Side-chain replacements in a nanobody against an HMA domain-containing protein

Target, an HMA domain-containing protein: METKELKFKTNINCSGCVSKVKPFLDKLEGLEAWEVDTENPDKVLSVKISQATDEEIIDTIEEVGFEAELIKE

Starting nanobody, numbered sequentially along the chain: QVQLVESGGGLVQAGGSLRLSCAASGLTSDIAIMAWFRRAPGKEREFVAAILWFGDITYYADSVKGRFTISRDHAKNTVSLQMNSLRPEDTAVYYCAATRWYYTGDYYTESQFDYWGQGTRVTVSA

The two are predicted to dock like this:
């Protein structure tokens, strides 16, 4: 299956914060993989998607209580 | 960069046990999954077991379920594979692997892992 990679600027700033988003991201259909670079000043969330949209990712992150903004190149 | 070093391999009789260990060093703070793979002579490397950072959630290949147990030592940042009831078909080089990516499926392939150890040989004699 072909996947697309997107990156988001977030405020997910600790390992405990990562554990809070995981259950919500696990439920998101069309999200195949993700990782958060908590050492990056922008706390970059990278995702590999097959069918999900950037809007669905942002909505999911905001539902948990964090912020996300798509990084456009 | 993450470095992985396996230990604990050796020769054992069928029905016996071995415990493998994998020590992780370097930039380990964002490791999401650690796993064991193995390669038998003349075969492709295959998945054995994985453990997720959160909750010590574990997954096993069908061929090792009930016989192998993967576990993590959070204090030492090591992962262990307890191998019981060993069979000659378990003979292989065992590799430790790690990735920073969380995958939403319930299966693992070697292409999903970014960091690999050099391997430790396990030989199970009949």
């Amino acid at each position: 299956m072909e996947t697309k990679e997107l990156k988001f600027k977030t405020n997910i700033n600790c390992s405990g914060c990562v554990s809070k988003v995981k259950p919500f991201l696990d439920k998101l259909e069309g999200l195949e993989a993700w990782e958060v670079d908590t050492e990056n000043p922008d706390k970059v969330l990278s995702v590999k998607i097959s069918q999900a949209t950037d809007e669905e990712i942002i909505d999911t992150i905001e539902e948990v209580g964090f912020e996300a903004e798509l990084i456009k190149e | 960069q993450v470095q992985l070093v396996e230990s604990g391999g050796g020769l054992v009789q069928a029905g016996g046990s071995l415990r493998l260990s994998c020590a992780a060093s370097g930039l380990t703070s964002d490791i999401a999954i650690m796993a064991w793979f193995r390669r038998a002579p003349g075969k492709e490397r295959e998945f054995v077991a994985a453990i997720l950072w959160f909750g010590d959630i574990t997954y096993y290949a069908d061929s090792v379920k009930g016989r192998f147990t993967i576990s993590r030592d959070h204090a030492k940042n090591t992962v262990s594979l307890q191998m019981n009831s060993l069979r000659p078909e378990d003979t292989a080089v065992y590799y430790c692997a790690a990735t920073r990516w969380y995958y939403t499926g319930d299966y693992y392939t070697e292409s999903q892992f970014d960091y690999w150890g050099q391997g430790t040989r396990v030989t199970v004699s009949a």

Every structure and binding outcome here is a computed prediction, not a measurement.

Q: In the starting binder, our first template, D30 hydrogen-bonds to target T38 near the like-charged D37, F54 rests on target V18, S19 and K22, and Y108 has no steady contact. Is D30S/F54G/Y108F predicted to improve, impair or maintain binding?

A: It likely maintains binding, and the template stays. S30 and F108 make no steady contact, and G54 only grazes the target. Binder L52 now meets target K22, while binder Y102 shifts from K22 to V18. Relief of charge repulsion may offset the lost ring.

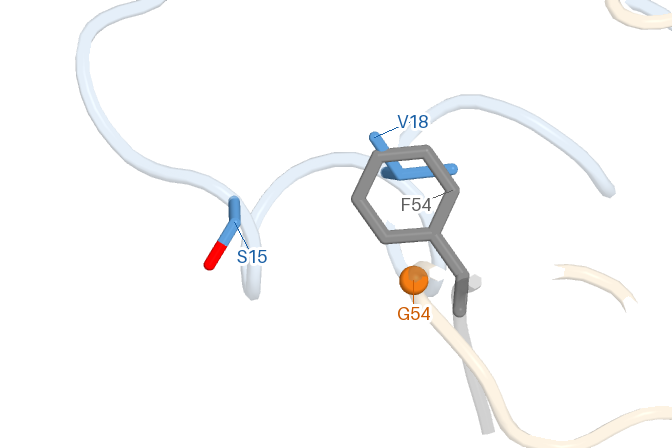
F54G near target S15 and V18, with the old binder laid onto the new pose, the old side chain gray, the new one orange and target residues blue. The close-ups each come from a single predicted structure, whose polar contacts are dashed; the description keeps to bonds found in a majority of the models.

Q: Binder D30 bonds to target T38, and W101 in CDR3 lies across target strand residues A33, W34, E35, S46, V47 and K48. Does D30L/W101D help or hurt?

A: It hurts predicted binding badly. No reliable pose emerges, so the new contacts are unknown. Trading a broad ring for a small acid beside target E35 is a plausible cause, though D30L may contribute.

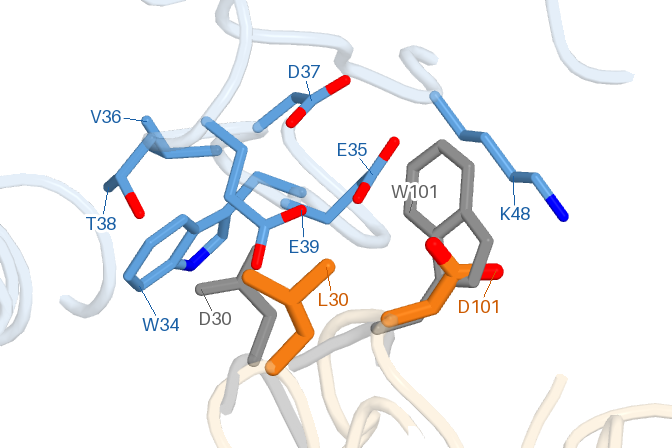
W101D and D30L laid onto the earlier pose, near target W34, E35, D37, T38 and K48.

Q: Binder D30 sits close to the acidic target D37, and L52 just brushes target K22. Does the binder bind better with D30N/L52D?

A: Yes, it is predicted to bind better, and this design becomes the template. N30 hydrogen-bonds to target D37, while D52 has no steady contact. The neutral amide probably turns a repulsion into a bond, although the two replacements are not tested apart.

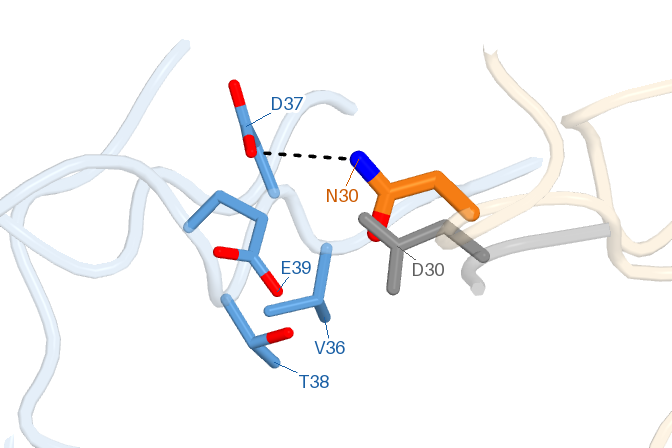
D30N beside target V36, D37, T38 and E39.

Q: Binder N30 bonds to target D37, F54 now rests on target S15 and V18, and R100 forms a salt bridge with target E35. With N30D/F54W/R100E, does the binder become less sticky?

A: Yes, less sticky in the model. W54 keeps the same partners, but D30, bonded to target T38, lies near E39, and E100 faces target E35. Placing two acids against an acidic surface likely outweighs the new contacts of binder D56 and Y59 with target S19 and K22.

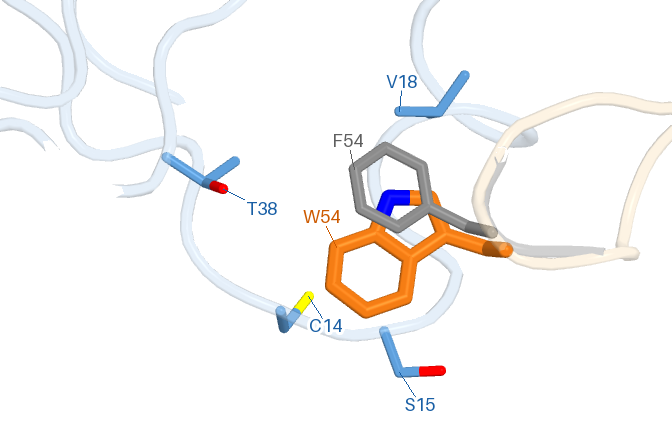
F54W near target C14, S15, V18 and T38, with the old binder laid onto the new pose.

Q: Binder N30 bonds to target D37, F54 touches target S15 and V18, and T104 bonds to the backbone of target L31 and E32. What is the expected effect of N30S/F54G/T104K?

A: It likely impairs binding. S30 loses its hold and G54 only skims target S19. K104 reaches the backbone of target D26 and L28 but lacks the bond to E32. The losses at all three positions may add up.

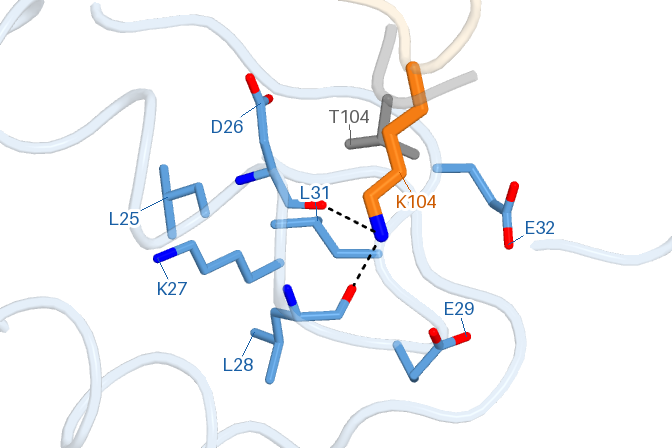
T104K beside target D26, L28, L31 and E32.

Q: Binder Y59 has no steady contact, W101 covers the target's strands, and Y103 leans on target A33. Does Y59F/W101I/Y103F help or hurt?

A: It hurts greatly in the prediction, leaving no dependable pose. Each tyrosine loses only a hydroxyl, so suspicion falls on I101, which is hydrophobic but lacks tryptophan's wide, flat face.

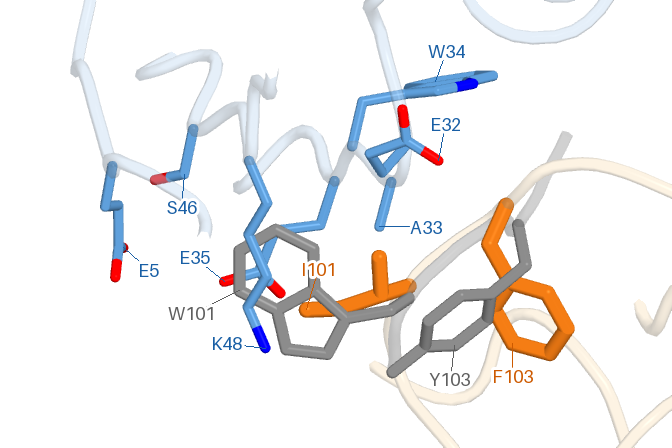
W101I and Y103F laid onto the earlier pose, near target A33, W34, E35, S46 and K48.

Q: Binder R100 pairs with target E35, and T104 bonds to the backbone of target L31 and E32. Is binding better with R100T/T104K?

A: Yes, predicted binding is better, and this becomes the template. Binder T100 and W101 both hydrogen-bond to target E35. K104 bonds to the backbone of target L28 and this time keeps the backbone pairing with E32. The smaller threonine may let W101 settle against E35, but neither replacement can take sole credit.

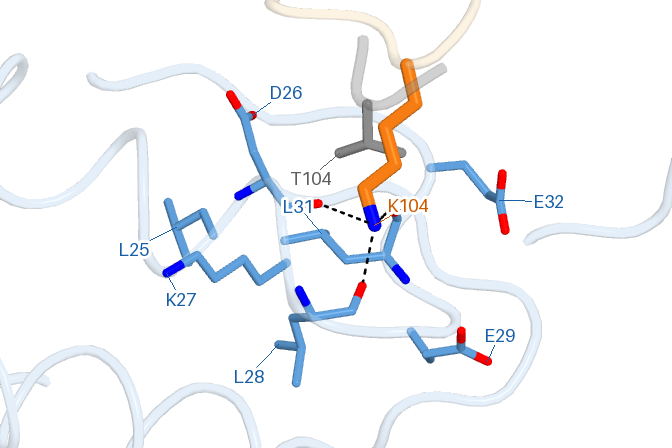
T104K with target L28, E29, L31 and E32.

Q: Binder F54 now touches target S19, and W101 spans the strands while bonding to target E35. Does F54K/W101R make the binder less sticky?

A: Yes, it is predicted to be far less sticky. K54 lies against target S15, and R101 touches only target E35. A complementary charge apparently cannot make up for the broad packing of tryptophan.

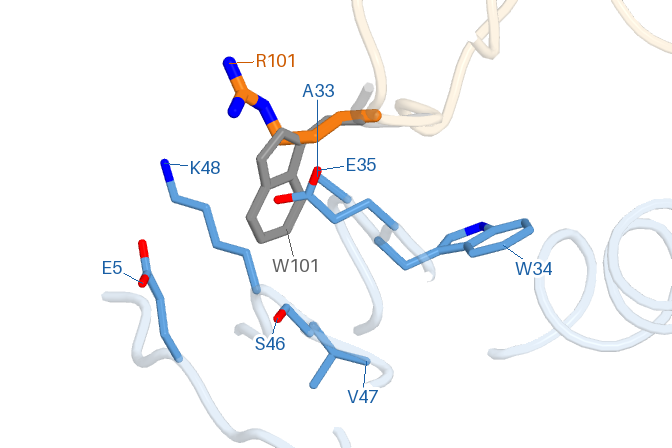
W101R among target A33, W34, E35, S46, V47 and K48.

Q: Binder T100 bonds to target E35, and Y103 rests on target A33. Should T100I/Y103K improve, impair or maintain binding?

A: It is expected to impair binding severely. I100 touches target E35 without a hydrogen bond, and K103 hardly reaches target E32. Binder W101 loses its bond to E35 and its contact with target V47, and binder K104 loses its backbone pairing. Together the replacements seem to unseat their CDR3 neighbors.

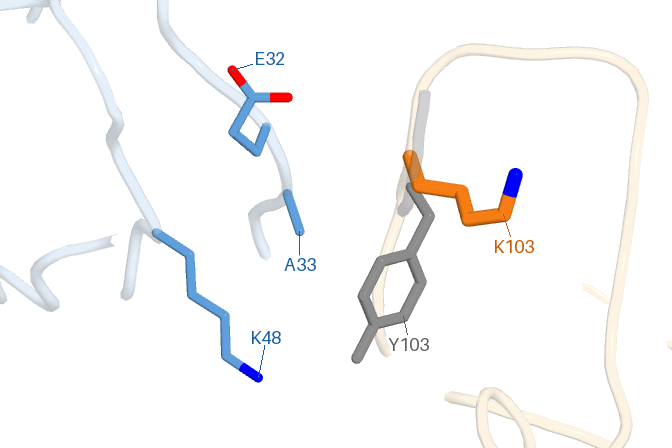
Y103K near target E32, A33 and K48.

Q: In this template, binder D52 forms a salt bridge with target K22. Binder Y102 lies against target K22 and W34 and pairs with the W34 backbone. Does D52G/Y102M help or hurt?

A: It hurts modeled binding, despite added contacts elsewhere in CDR3. M102 keeps the tyrosine's partners, but G52 has none. The missing salt bridge, the missing ring or both could be responsible.

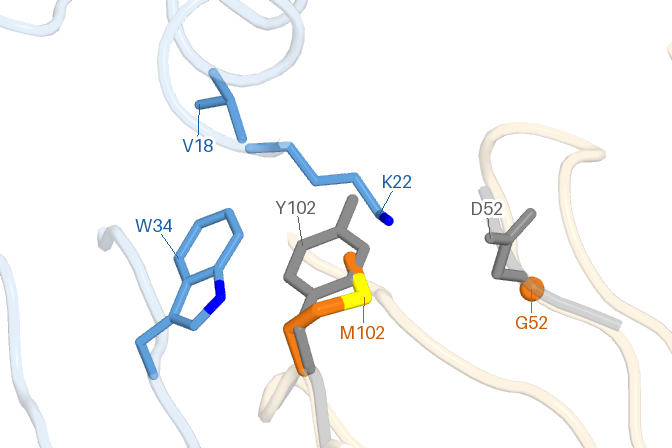
Y102M and D52G near target V18, K22 and W34.

Q: Binder W53 has no steady contact, W101 covers the target's strands, and Y102 meets target K22 and W34. Does the binder bind better with W53H/W101M/Y102F?

A: No, it is predicted to bind worse. H53 grazes target S15, and F102 keeps its partners and adds target V18. M101 retains some packing but loses target S46, V47 and the bond to E35, suggesting that methionine only partly fills tryptophan's place.

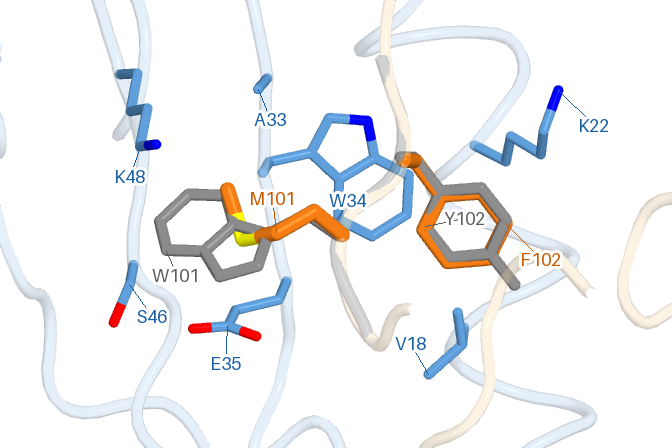
W101M and Y102F near target V18, K22, A33, W34, E35 and K48.

Q: Binder N30 now hydrogen-bonds to target D37 and T38, while W53 has no lasting partner. With N30S/W53R, does the binder become less sticky?

A: Yes, less sticky by prediction, even with some new packing elsewhere. S30 scarcely reaches target D37, and R53 finds no partner. Serine may be too short to reproduce the amide's bonds, though an indirect effect of R53 is possible.

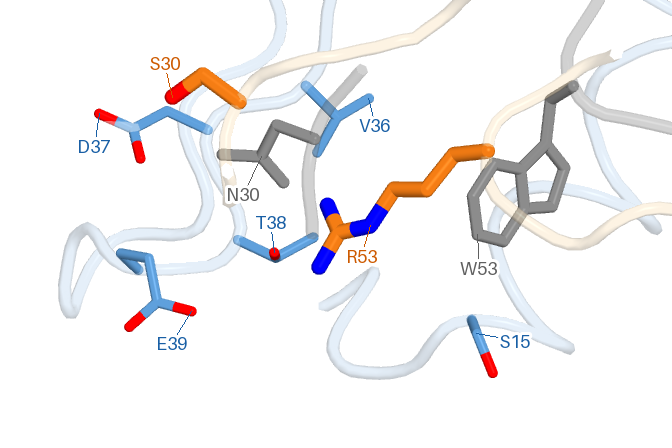
N30S and W53R near target S15, D37, T38 and E39.

Q: Binder D52 pairs with the charge of target K22, and Y102 rests on target K22 and W34. Is D52W/Y102W expected to improve, impair or maintain binding?

A: It likely impairs binding. Both tryptophans touch target K22, and W102 keeps its packing and backbone bond with target W34. The salt bridge is gone, and extra bulk seems a poor substitute.

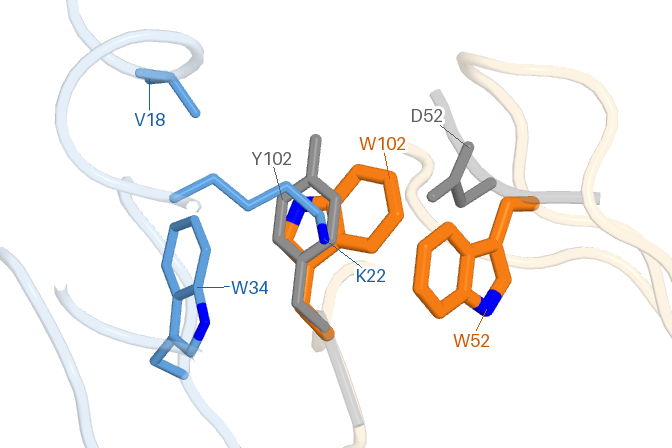
Y102W and D52W near target V18, K22 and W34.

Q: Binder F54 touches target S19, and D114 has no steady contact. Does F54G/D114S help or hurt?

A: Neither, in the model, so the template stays. G54 skims target S19 and S114 stays unengaged, while binder N30, D52 and Y102 gain packing on target D37, K22 and V18, respectively. The ring at 54 appears dispensable here.

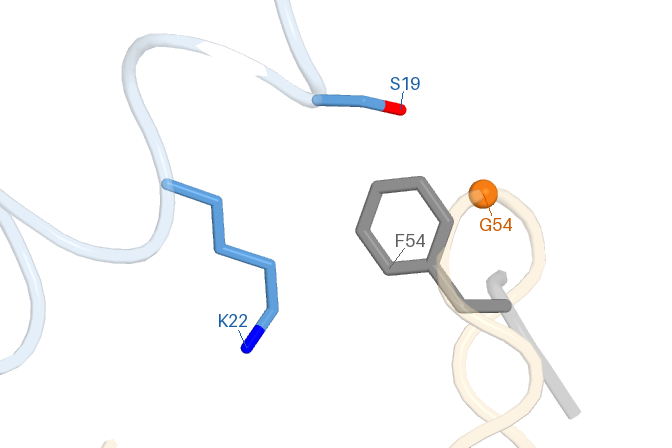
F54G near target S19 and K22.

Q: Binder F54 rests on target S19, and T100 bonds to target E35. Is binding better with F54D/T100R?

A: No, computed binding is worse. D54 hydrogen-bonds to target S19 and R100 restores the salt bridge with target E35, but binder W101 loses its own bond to E35. This fits the idea that a small residue at 100 suits W101, although D54 may carry its own cost.

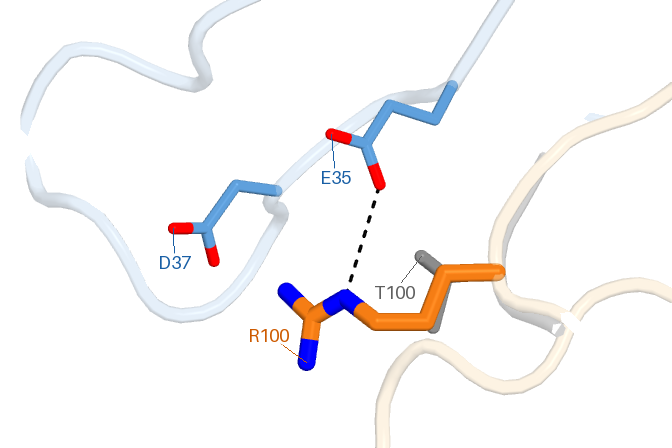
T100R beside target E35 and D37.

Q: Binder D52 forms a salt bridge with target K22, while I57 and D106 have no steady contacts. Does D52E/I57S/D106T make the binder less sticky?

A: No, it is predicted to be stickier, and it becomes the template. E52 keeps the salt bridge and also lies against target K22, and binder Y102 adds target V18. Glutamate's extra carbon may give a better fit to the helix. S57 and T106 remain unengaged, so contacts cannot explain any part they play.

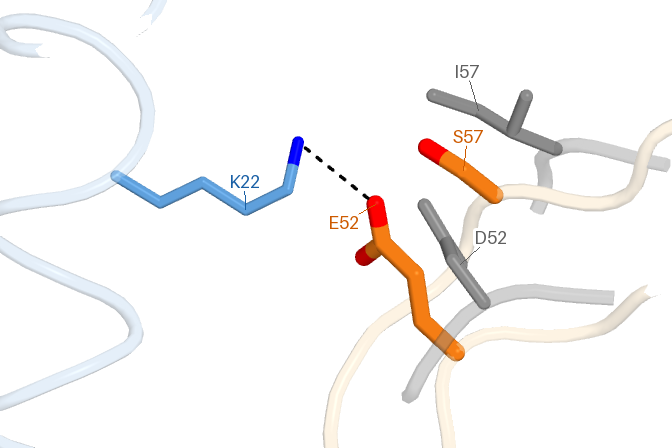
D52E and I57S with target K22.

Q: Binder S29 hydrogen-bonds to target T38 and E39, and Y102 nestles against target V18, K22 and W34. What is the expected effect of S29D/Y102L?

A: It likely impairs binding by a wide margin. D29 loses the hydrogen bonds and only brushes the target. L102 keeps target K22 and W34 but misses V18. An acid beside target E39 and a smaller side chain at 102 may both be costly.

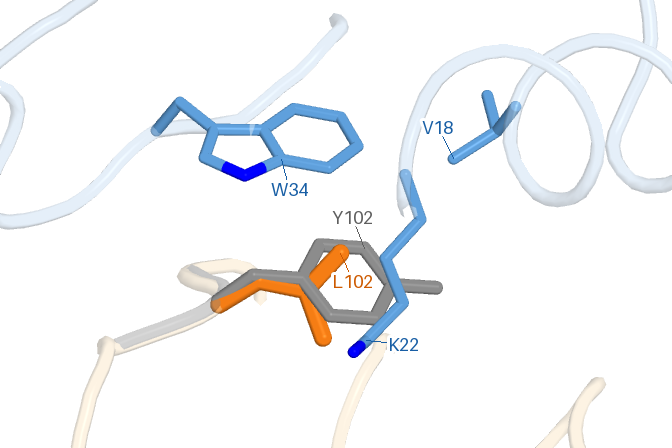
Y102L near target V18, K22 and W34.

Q: With binder S29 again bonded to target T38 and E39, and Y102 against target V18, K22 and W34, does S29I/Y102R help or hurt?

A: It hurts predicted binding. I29 merely grazes target T38, R102 holds only target W34, and binder E52 loses its packing on target K22. Isoleucine lacks serine's hydroxyl, and arginine probably sits poorly beside the positive K22.

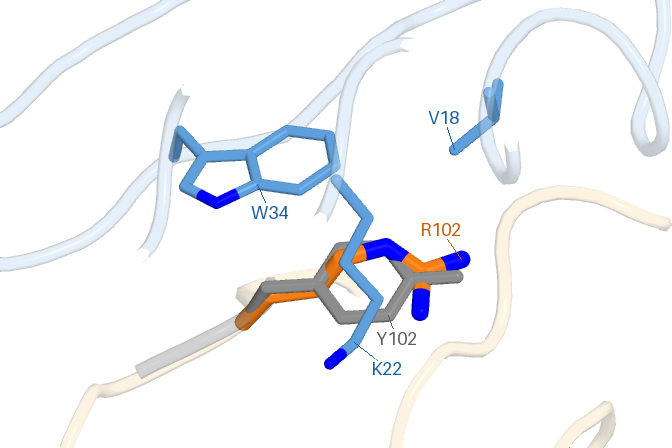
Y102R near target V18, K22 and W34.

The best design carries D30N/L52E/I57S/R100T/T104K/D106T. It is predicted to bind far better than the start, with moderate confidence in its modeled interface.

Final sequence: QVQLVESGGGLVQAGGSLRLSCAASGLTSNIAIMAWFRRAPGKEREFVAAIEWFGDSTYYADSVKGRFTISRDHAKNTVSLQMNSLRPEDTAVYYCAATTWYYKGTYYTESQFDYWGQGTRVTVSA

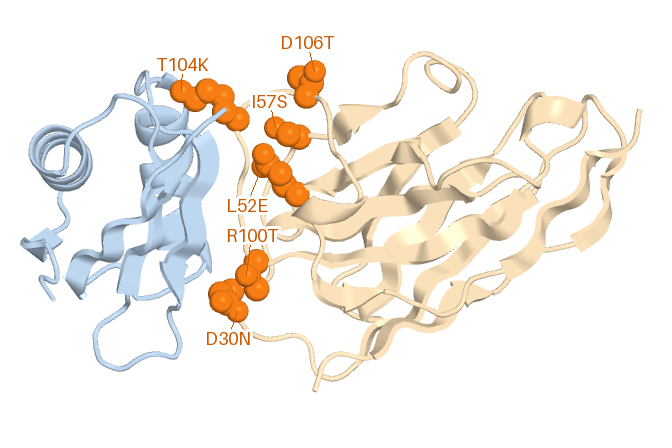
The final complex, with the target pale blue, the binder pale orange and the side chains that differ from the start as orange spheres.

The predictions favor an interface centered on CDR3. Binder W101 covers the target's strands, and every design replacing it fares worse. Binder Y102 fits against target V18, K22 and W34, Y103 covers target A33, and the backbones of Y102 and K104 pair with target W34 and E32. A small polar threonine at binder position 100, bonded to target E35, is favored together with a lysine at 104 that reaches the target's loop backbone.

Around that core, the models prefer neutral hydrogen-bonding residues, binder S29 and N30, facing target D37 to E39, and an acid at binder position 52 facing target K22. Binder position 54 can do without its ring. The predictions argue against acids at binder positions 29, 30 and 100, and against giving up the aromatic residues at 101 to 103. Because the replacements come in groups, each of these preferences remains an inference.